Substitutions in a nanobody modelled against a winged helix-turn-helix regulator

Target, an Actinomycetes winged helix-turn-helix transcriptional regulator or one domain of it: MHSDQQICRTSQDAIEFIGRRWVGVVLIAGYLGASRFSEYRRFSAGISDRVLAQRLRELEQHGLIERTVVPTMPVQISYAPTPRGRSLVQALQPLVDWWHELPTPLTDAPTTPRESADTAGTGPRRS

Starting nanobody: QVQLVESGGRLVQTGGSLRLSCAASGDTSSIYEMGWFRQAPGKEREFVAAINWPFYLAYYADSVAGRFTISRDNAKNTVALQMNSLKPEDTAIYYCAAGVGEPSIFDFAYWGQGTQVTVSS

Folding the sequences together gives this model.
Amino acid sequence: MHSDQQICRTSQDAIEFIGRRWVGVVLIAGYLGASRFSEYRRFSAGISDRVLAQRLRELEQHGLIERTVVPTMPVQISYAPTPRGRSLVQALQPLVDWWHELPTPLTDAPTTPRESADTAGTGPRRS
Amino acid sequence: QVQLVESGGRLVQTGGSLRLSCAASGDTSSIYEMGWFRQAPGKEREFVAAINWPFYLAYYADSVAGRFTISRDNAKNTVALQMNSLKPEDTAIYYCAAGVGEPSIFDFAYWGQGTQVTVSS
């Protein structure tokens, strides 16, 4: 008898999935109109063909991209986001907007090392 | 209608750097991406780089990946192409292009007049 426990879906699971290298970029590329493998590669500078193929398979397995095989000569394969995949991209837009609104780092002030000192440590105590 | 004006093309030496700029004017609210194409003498116009408005996602031709960087300045409706490690093969007229309306695969409707980049050995 195996245990049939509900797997808890947490914010950590969502963050870790979308934060995997190339996952967000590949999904957004499909949303923007990429369909052939070579078009996805264009959006994914620096990705190897093997890794891109793996990401597309993973997104297909999660129901976020649909692979369509057209039995022509030669065979044509296209990858397009599913409705759920498109919904995920739309859910990312506020995060992208938030990131774009971050201020440019100040260049006129001297900087101290990041952990420094002038933030005058009232850091919380931990037991 | 969208008008695009490129600037920054000039003669540089191999290994040098150059920054091109493209300013968009007119009905710019419908722009969803802007990019750069180039045409060398005797060759077909080829894609170089583009950047998308909603997601700030840049993409590049394989021949320039890692050497060129496209960026966007919302305050001026301007895109820039930073070109590093220039090679004689990068010599071309560089054209700015814009896509408008709904996202469509690599659909650029508006074009600038071009700016000449020459890379000497």

The site is mostly helical. Binder CDR2 lies against target V25, I28, Y31, L32, R42, F43, V89, Q93 and H100, while CDR3 meets the target's G33–A34 loop, E39 and R42. Numbering is sequential along each chain rather than by an antibody scheme. All structures and outcomes here are computed predictions, not laboratory measurements. Substitutions are always in the binder, and each trial modifies, and is compared with, the best design so far, the incumbent.

In trial 1, the Y56K/Y59V variant is predicted to bind far less strongly. Binder Y56 hydrogen-bonds to and rests against target H100, and Y59 lies on target R42 and F43. With both CDR2 rings replaced, the binder cannot be placed reliably, and neither substitution can be singled out.

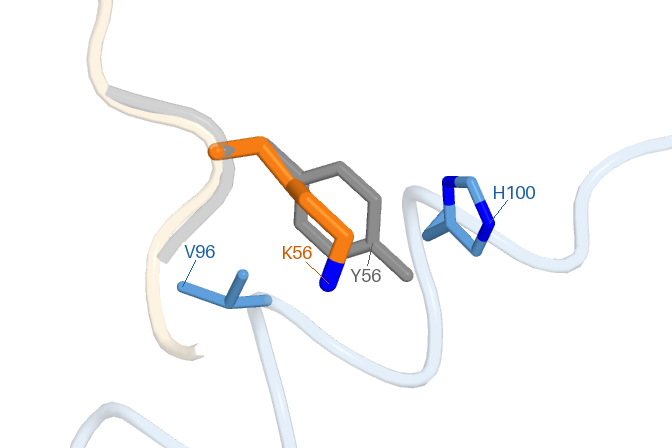
Y56K overlaid on the earlier pose near target V96 and H100, with the old side chain gray, the new one orange and target residues blue. Here and below, any dashes link polar atoms that lie close in one sampled model; the text goes by what most predictions agree on, which may be fewer bonds.

In trial 2, the predicted effect of P54R/L57I is to improve binding. R54 keeps the proline's backbone hydrogen bond to target Q93, while I57 retains target I28 and F43 but leaves V25. As the binder repositions, its Y56 gains a hydrogen bond to target D97 and its I105 leaves target E39. The two contributions are not separable, and both substitutions enter the incumbent.

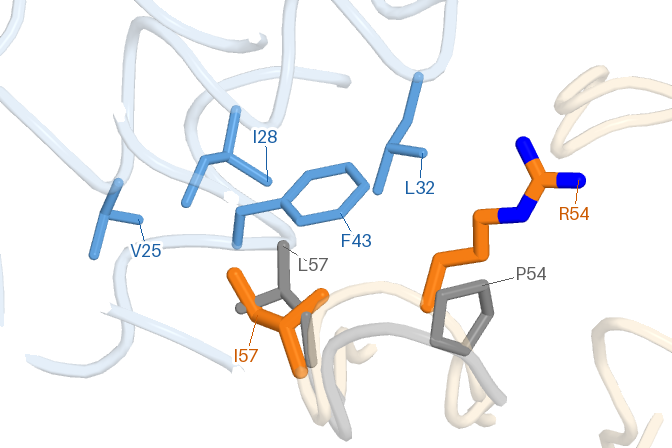
L57I and P54R near target V25, I28, L32 and F43, with the old binder overlaid on the new pose.

In trial 3, with A58F/Y59H, modelled binding appears greatly diminished. A58 only grazes target R42 and F43, and F58 finds no lasting contact, although H59 keeps both. Despite new CDR3 packing, hydrogen bonds from binder Y56 to target D97 and between the backbones of binder Y60 and target R42 disappear. The pair may disturb how this stretch of CDR2 sits.

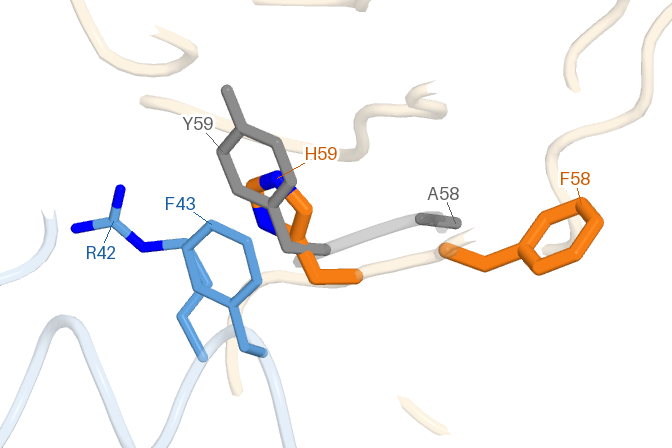
Y59H and A58F beside target R42 and F43.

In trial 4, binding under F55I/A58S is predicted to be severely impaired. Binder F55 nestles among target I28, Y31, L32, V89 and Q93, whereas A58 is marginal. No dependable pose emerges. Isoleucine may be too small for this largely nonpolar patch, though A58S could contribute.

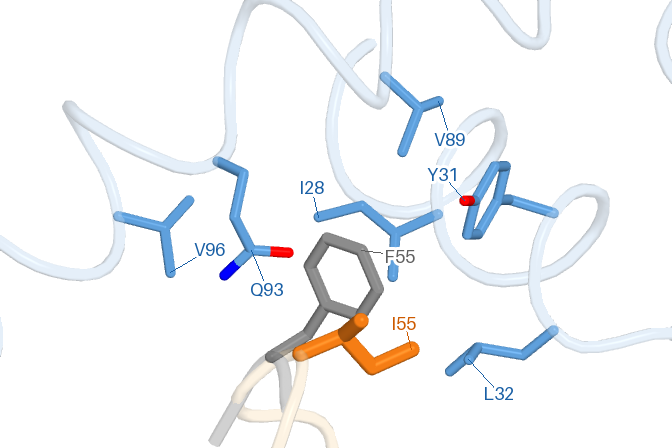
F55I overlaid on the earlier pose among target I28, Y31, L32, V89, Q93 and V96.

In trial 5, the S29D/F55S variant is expected to bind much more weakly. Binder S29, in CDR1, has no persistent target contact, so the likelier cause is the exchange of a well-packed ring for a small polar side chain. The variant's position on the target is uncertain.

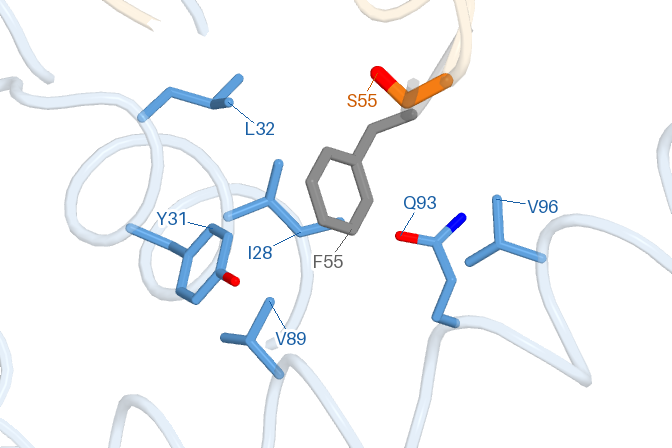
F55S overlaid on the earlier pose among target I28, Y31, L32, V89, Q93 and V96.

In trial 6, the predicted effect of F55S/Y59R is to reduce binding sharply. Again no arrangement is convincing. Serine at 55 is common to this trial and the last, although an arginine at 59 could also be repelled by target R42.

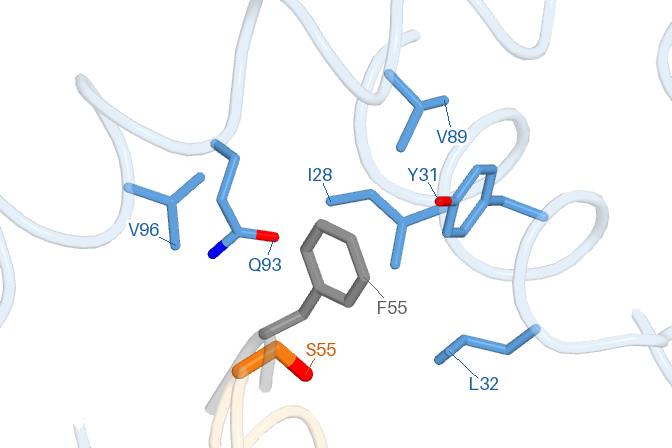
F55S on the earlier pose, with target I28, Y31, L32, V89, Q93 and V96 around it.

In trial 7, with Y56F, modelled binding appears diminished. Tyrosine contacts target V96 and H100 and hydrogen-bonds to D97, while phenylalanine keeps only H100. Since only a hydroxyl is removed, that group probably helps seat the ring against the target helix.

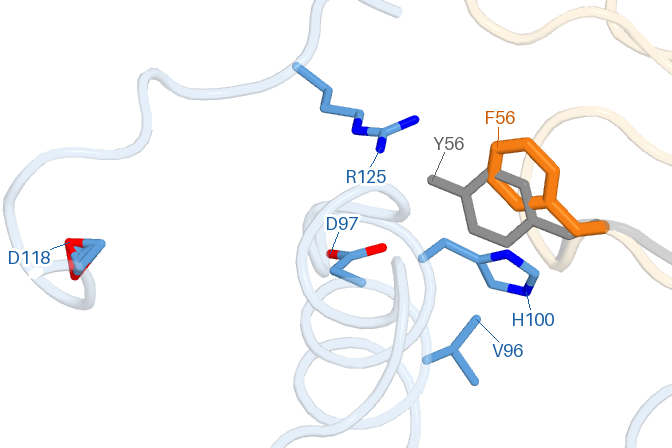
Y56F with target V96, D97, H100, D118 and R125.

In trial 8, binding under R54P/Y59F is predicted to be severely impaired. The incumbent's R54 bonds through its backbone to target Q93 and its Y59 covers target R42 and F43, but the variant cannot be positioned with confidence. Proline made that same bond in the starting design, so the old contacts do not explain the size of the loss.

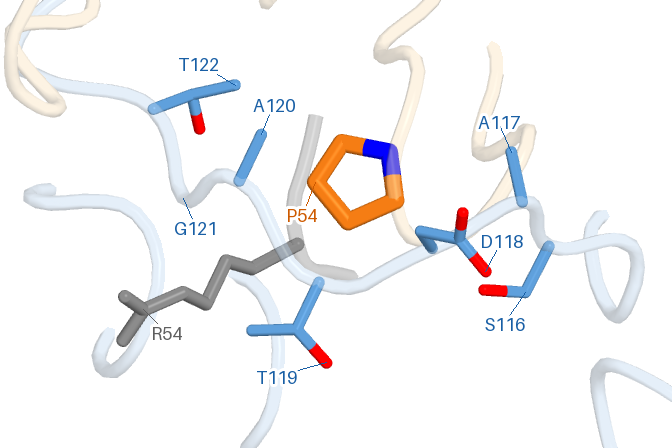
R54P with target residues S116 through T122.

In trial 9, the Y56L/I105V variant is predicted to bind less strongly. L56, like F56, retains only target H100. In CDR3, V105 keeps its packing and backbone hydrogen bond with target L32 but gives up the isoleucine's contacts with G33, A34 and F43. The pose moves, and binder R54 settles against target Q93. Losing the tyrosine could suffice to explain the decline.

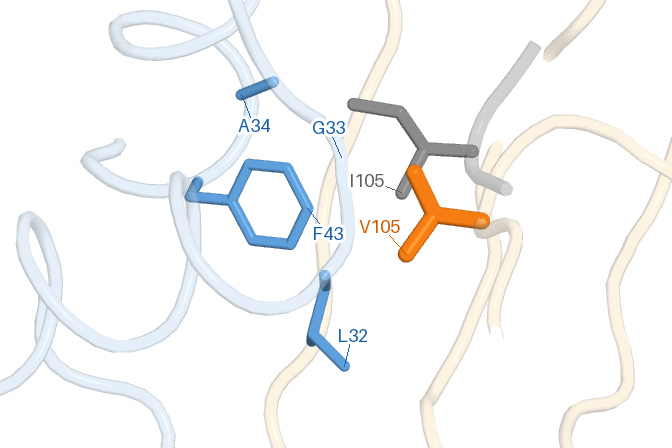
I105V beside target L32, G33, A34 and F43.

In trial 10, I105A is predicted to do essentially nothing to binding. Alanine preserves both interactions with target L32 and sheds the same contacts as valine. Binder F106 picks up target G33 and F43, perhaps compensating, and binder D62 reaches target R41. Bulk at 105 seems dispensable, but the incumbent stays.

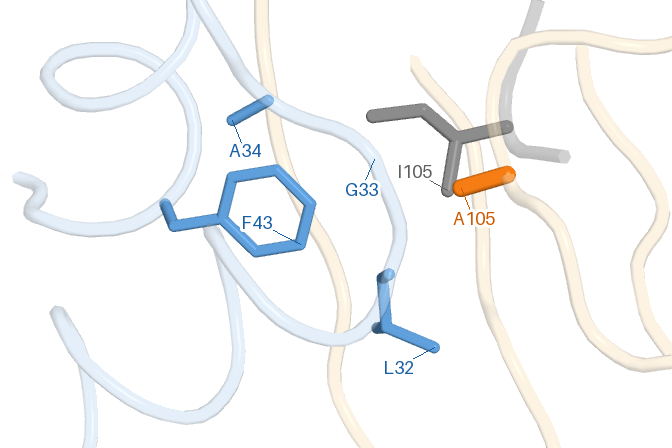
I105A beside target L32, G33, A34 and F43.

In trial 11, with Y59Q, modelled binding appears unaffected. Glutamine still lies along target R42 and F43, so a ring is evidently not required. Binder I57 gains target V25, while binder Y56 loses target V96 and D97 and binder I105 loses its backbone bond to target L32. Those contacts alone therefore do not decide the outcome. The incumbent is retained.

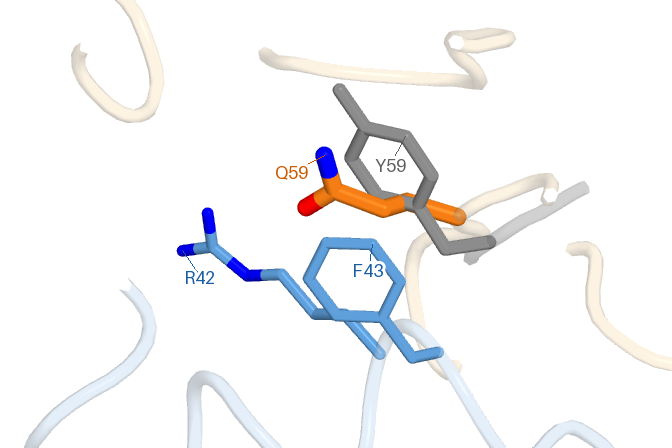
Y59Q beside target R42 and F43.

In trial 12, binding under E33S/I105A is predicted to be improved. A105 holds target L32 as in trial 10, and in an adjusted pose binder F106 gains target L32, G33 and A34. Because I105A alone was neutral, E33S appears to make the difference, at least alongside alanine. Neither residue at this CDR1 position touches the target consistently, suggesting an indirect effect. Both substitutions are carried forward.

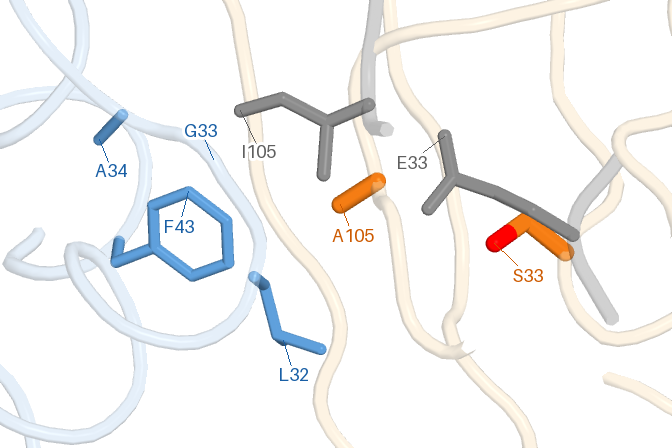
I105A and E33S, with target L32, G33, A34 and F43.

In trial 13, the F55Y/F106Y variant is predicted to bind less strongly. Y55 gains a hydrogen bond to target Q93 but loses the V96 contact that F55 now makes. Y106 gains one to the backbone of target E39 but loses L32. The binder shifts, and the new bonds may not repay the lost packing and the cost of burying hydroxyls.

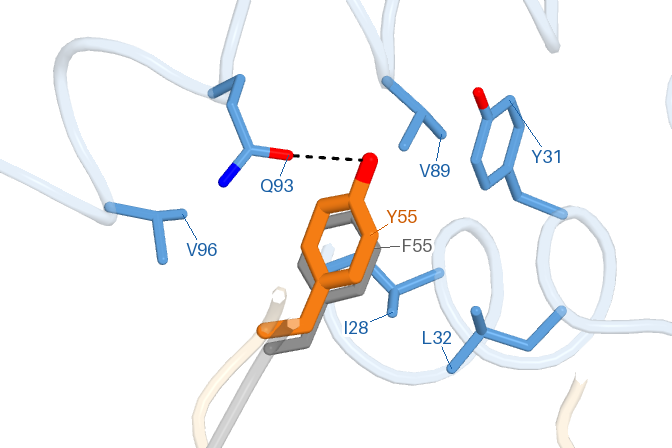
F55Y among target I28, Y31, L32, V89, Q93 and V96.

In trial 14, the predicted effect of F55E is to reduce binding drastically. No credible pose remains. This substitution isolates position 55, and suggests that a carboxylate is a poor replacement for a ring among target I28, L32, V89 and V96.

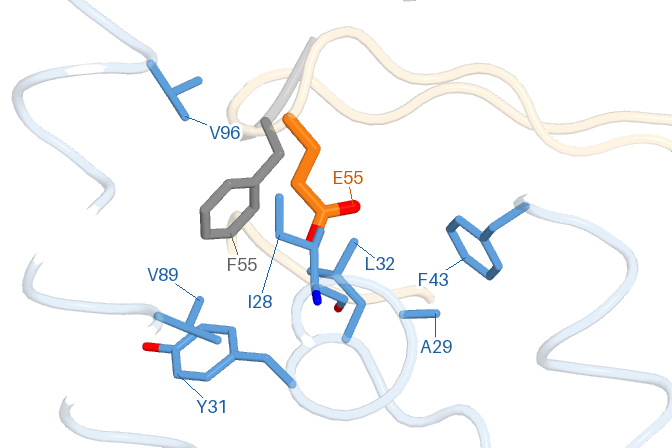
F55E overlaid on the earlier pose near target I28, Y31, L32, V89 and V96.

In trial 15, with Y59F/A105G, modelled binding appears greatly diminished. F59 keeps target R42 and F43, while G105 keeps the backbone bond to target L32 but no longer packs against it. In the altered pose, binder F106 loses target L32 and E39, and binder Y56 its bond to target D97. Glycine may loosen CDR3, but Y59F also figured in the large loss of trial 8.

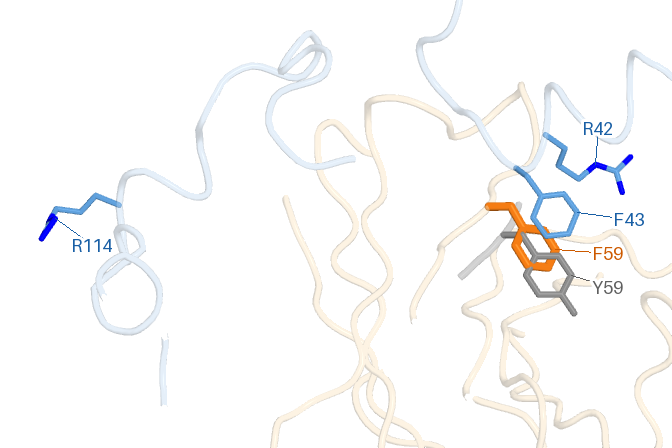
Y59F with target R42, F43 and R114.

In trial 16, binding under P103R is predicted to be preserved. The CDR3 proline rests on target Y31, whereas arginine, in a changed pose, meets target G33 and approaches the like-charged R86. Gains and costs may cancel, and the incumbent keeps proline.

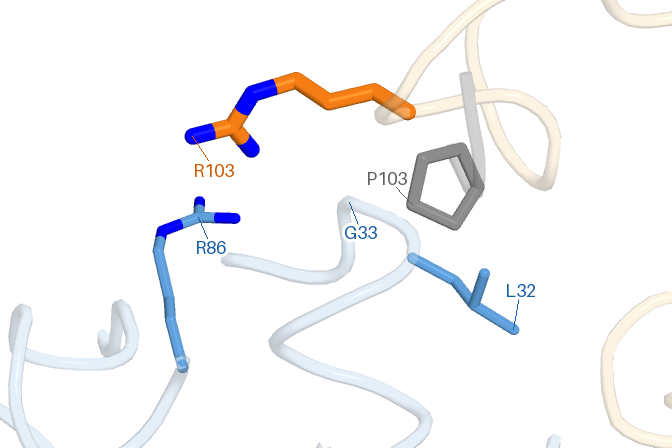
P103R near target L32, G33 and R86, with the old binder overlaid on the new pose.

In trial 17, the I57Y/F106M variant is expected to bind far less strongly. The binder moves, and Y57 adds target V25 and a hydrogen bond to the backbone of target F43. M106 keeps target G33, E39 and F43 but loses L32, A34 and R42. A flexible chain may cover this surface less well than a flat ring, though the larger residue at 57 could share responsibility.

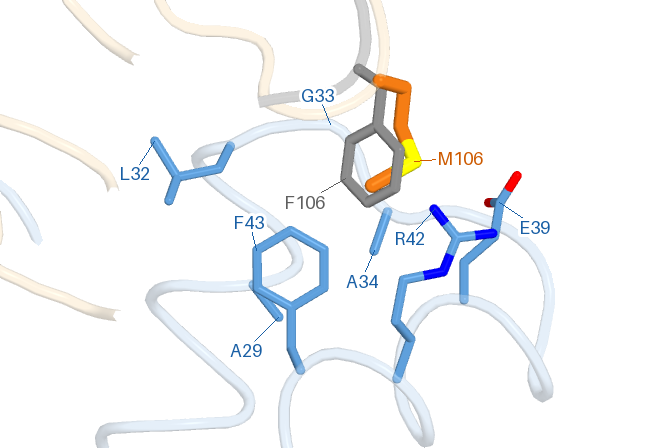
F106M among target L32, G33, A34, E39, R42 and F43.

In trial 18, the predicted effect of E102G is to improve binding. Neither residue at this CDR3 position contacts the target steadily, but the pose adjusts and binder Y32 comes to rest on target L32. Removing a charge or freeing the loop backbone may permit a closer fit. The substitution is kept.

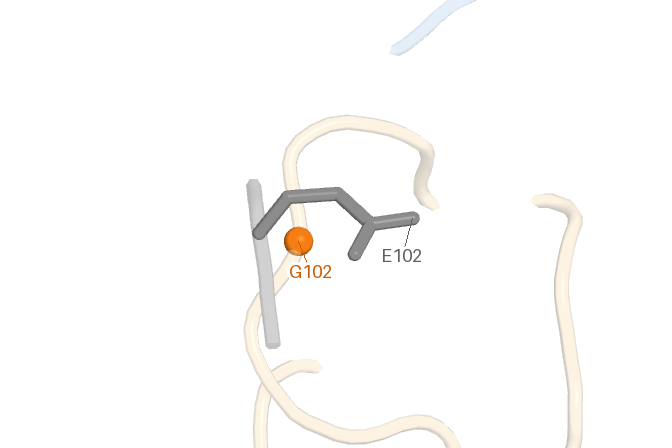
E102G, with no target residue near enough to be drawn.

The best design, E33S/P54R/L57I/E102G/I105A, has a confidently modelled interface and is predicted to bind far better than the starting nanobody.

Final sequence: QVQLVESGGRLVQTGGSLRLSCAASGDTSSIYSMGWFRQAPGKEREFVAAINWRFYIAYYADSVAGRFTISRDNAKNTVALQMNSLKPEDTAIYYCAAGVGGPSAFDFAYWGQGTQVTVSS

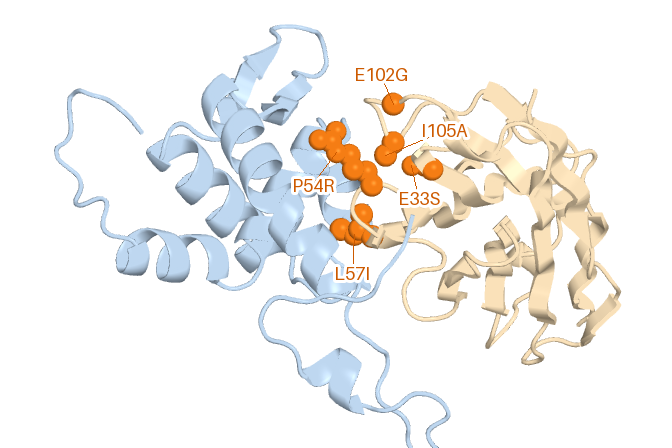
The final complex, with the target pale blue, the binder pale orange and side chains that differ from the start as orange spheres.

The predictions favor a binder anchored by phenylalanine at 55, among target I28, Y31, L32, V89, Q93 and V96, and tyrosine at 56, against target V96, D97 and H100. Around these, binder R54 hydrogen-bonds to target Y31 and Q93, the aliphatic I57 meets target I28 and F43, and tyrosine or glutamine at 59 covers target R42 and F43. The framework also engages the target's arginines, through F47 packing and a Y60 backbone bond with R42, and a D62 salt bridge with R41. In CDR3, alanine at 105 suffices to hold target L32, and phenylalanine at 106 spans target G33, A34, E39, R42 and F43. Small uncharged residues are favored over glutamate at binder 33 and 102, though neither position makes steady contact.

The predictions disfavor a negative charge at 55 and removal of the hydroxyl at 56. From paired substitutions only, they also caution against other replacements at 55 and 106, phenylalanine at 59, glycine at 105 and large rings at 57 or 58. Added hydrogen bonds are no assurance of better predicted binding when nonpolar packing is lost with them.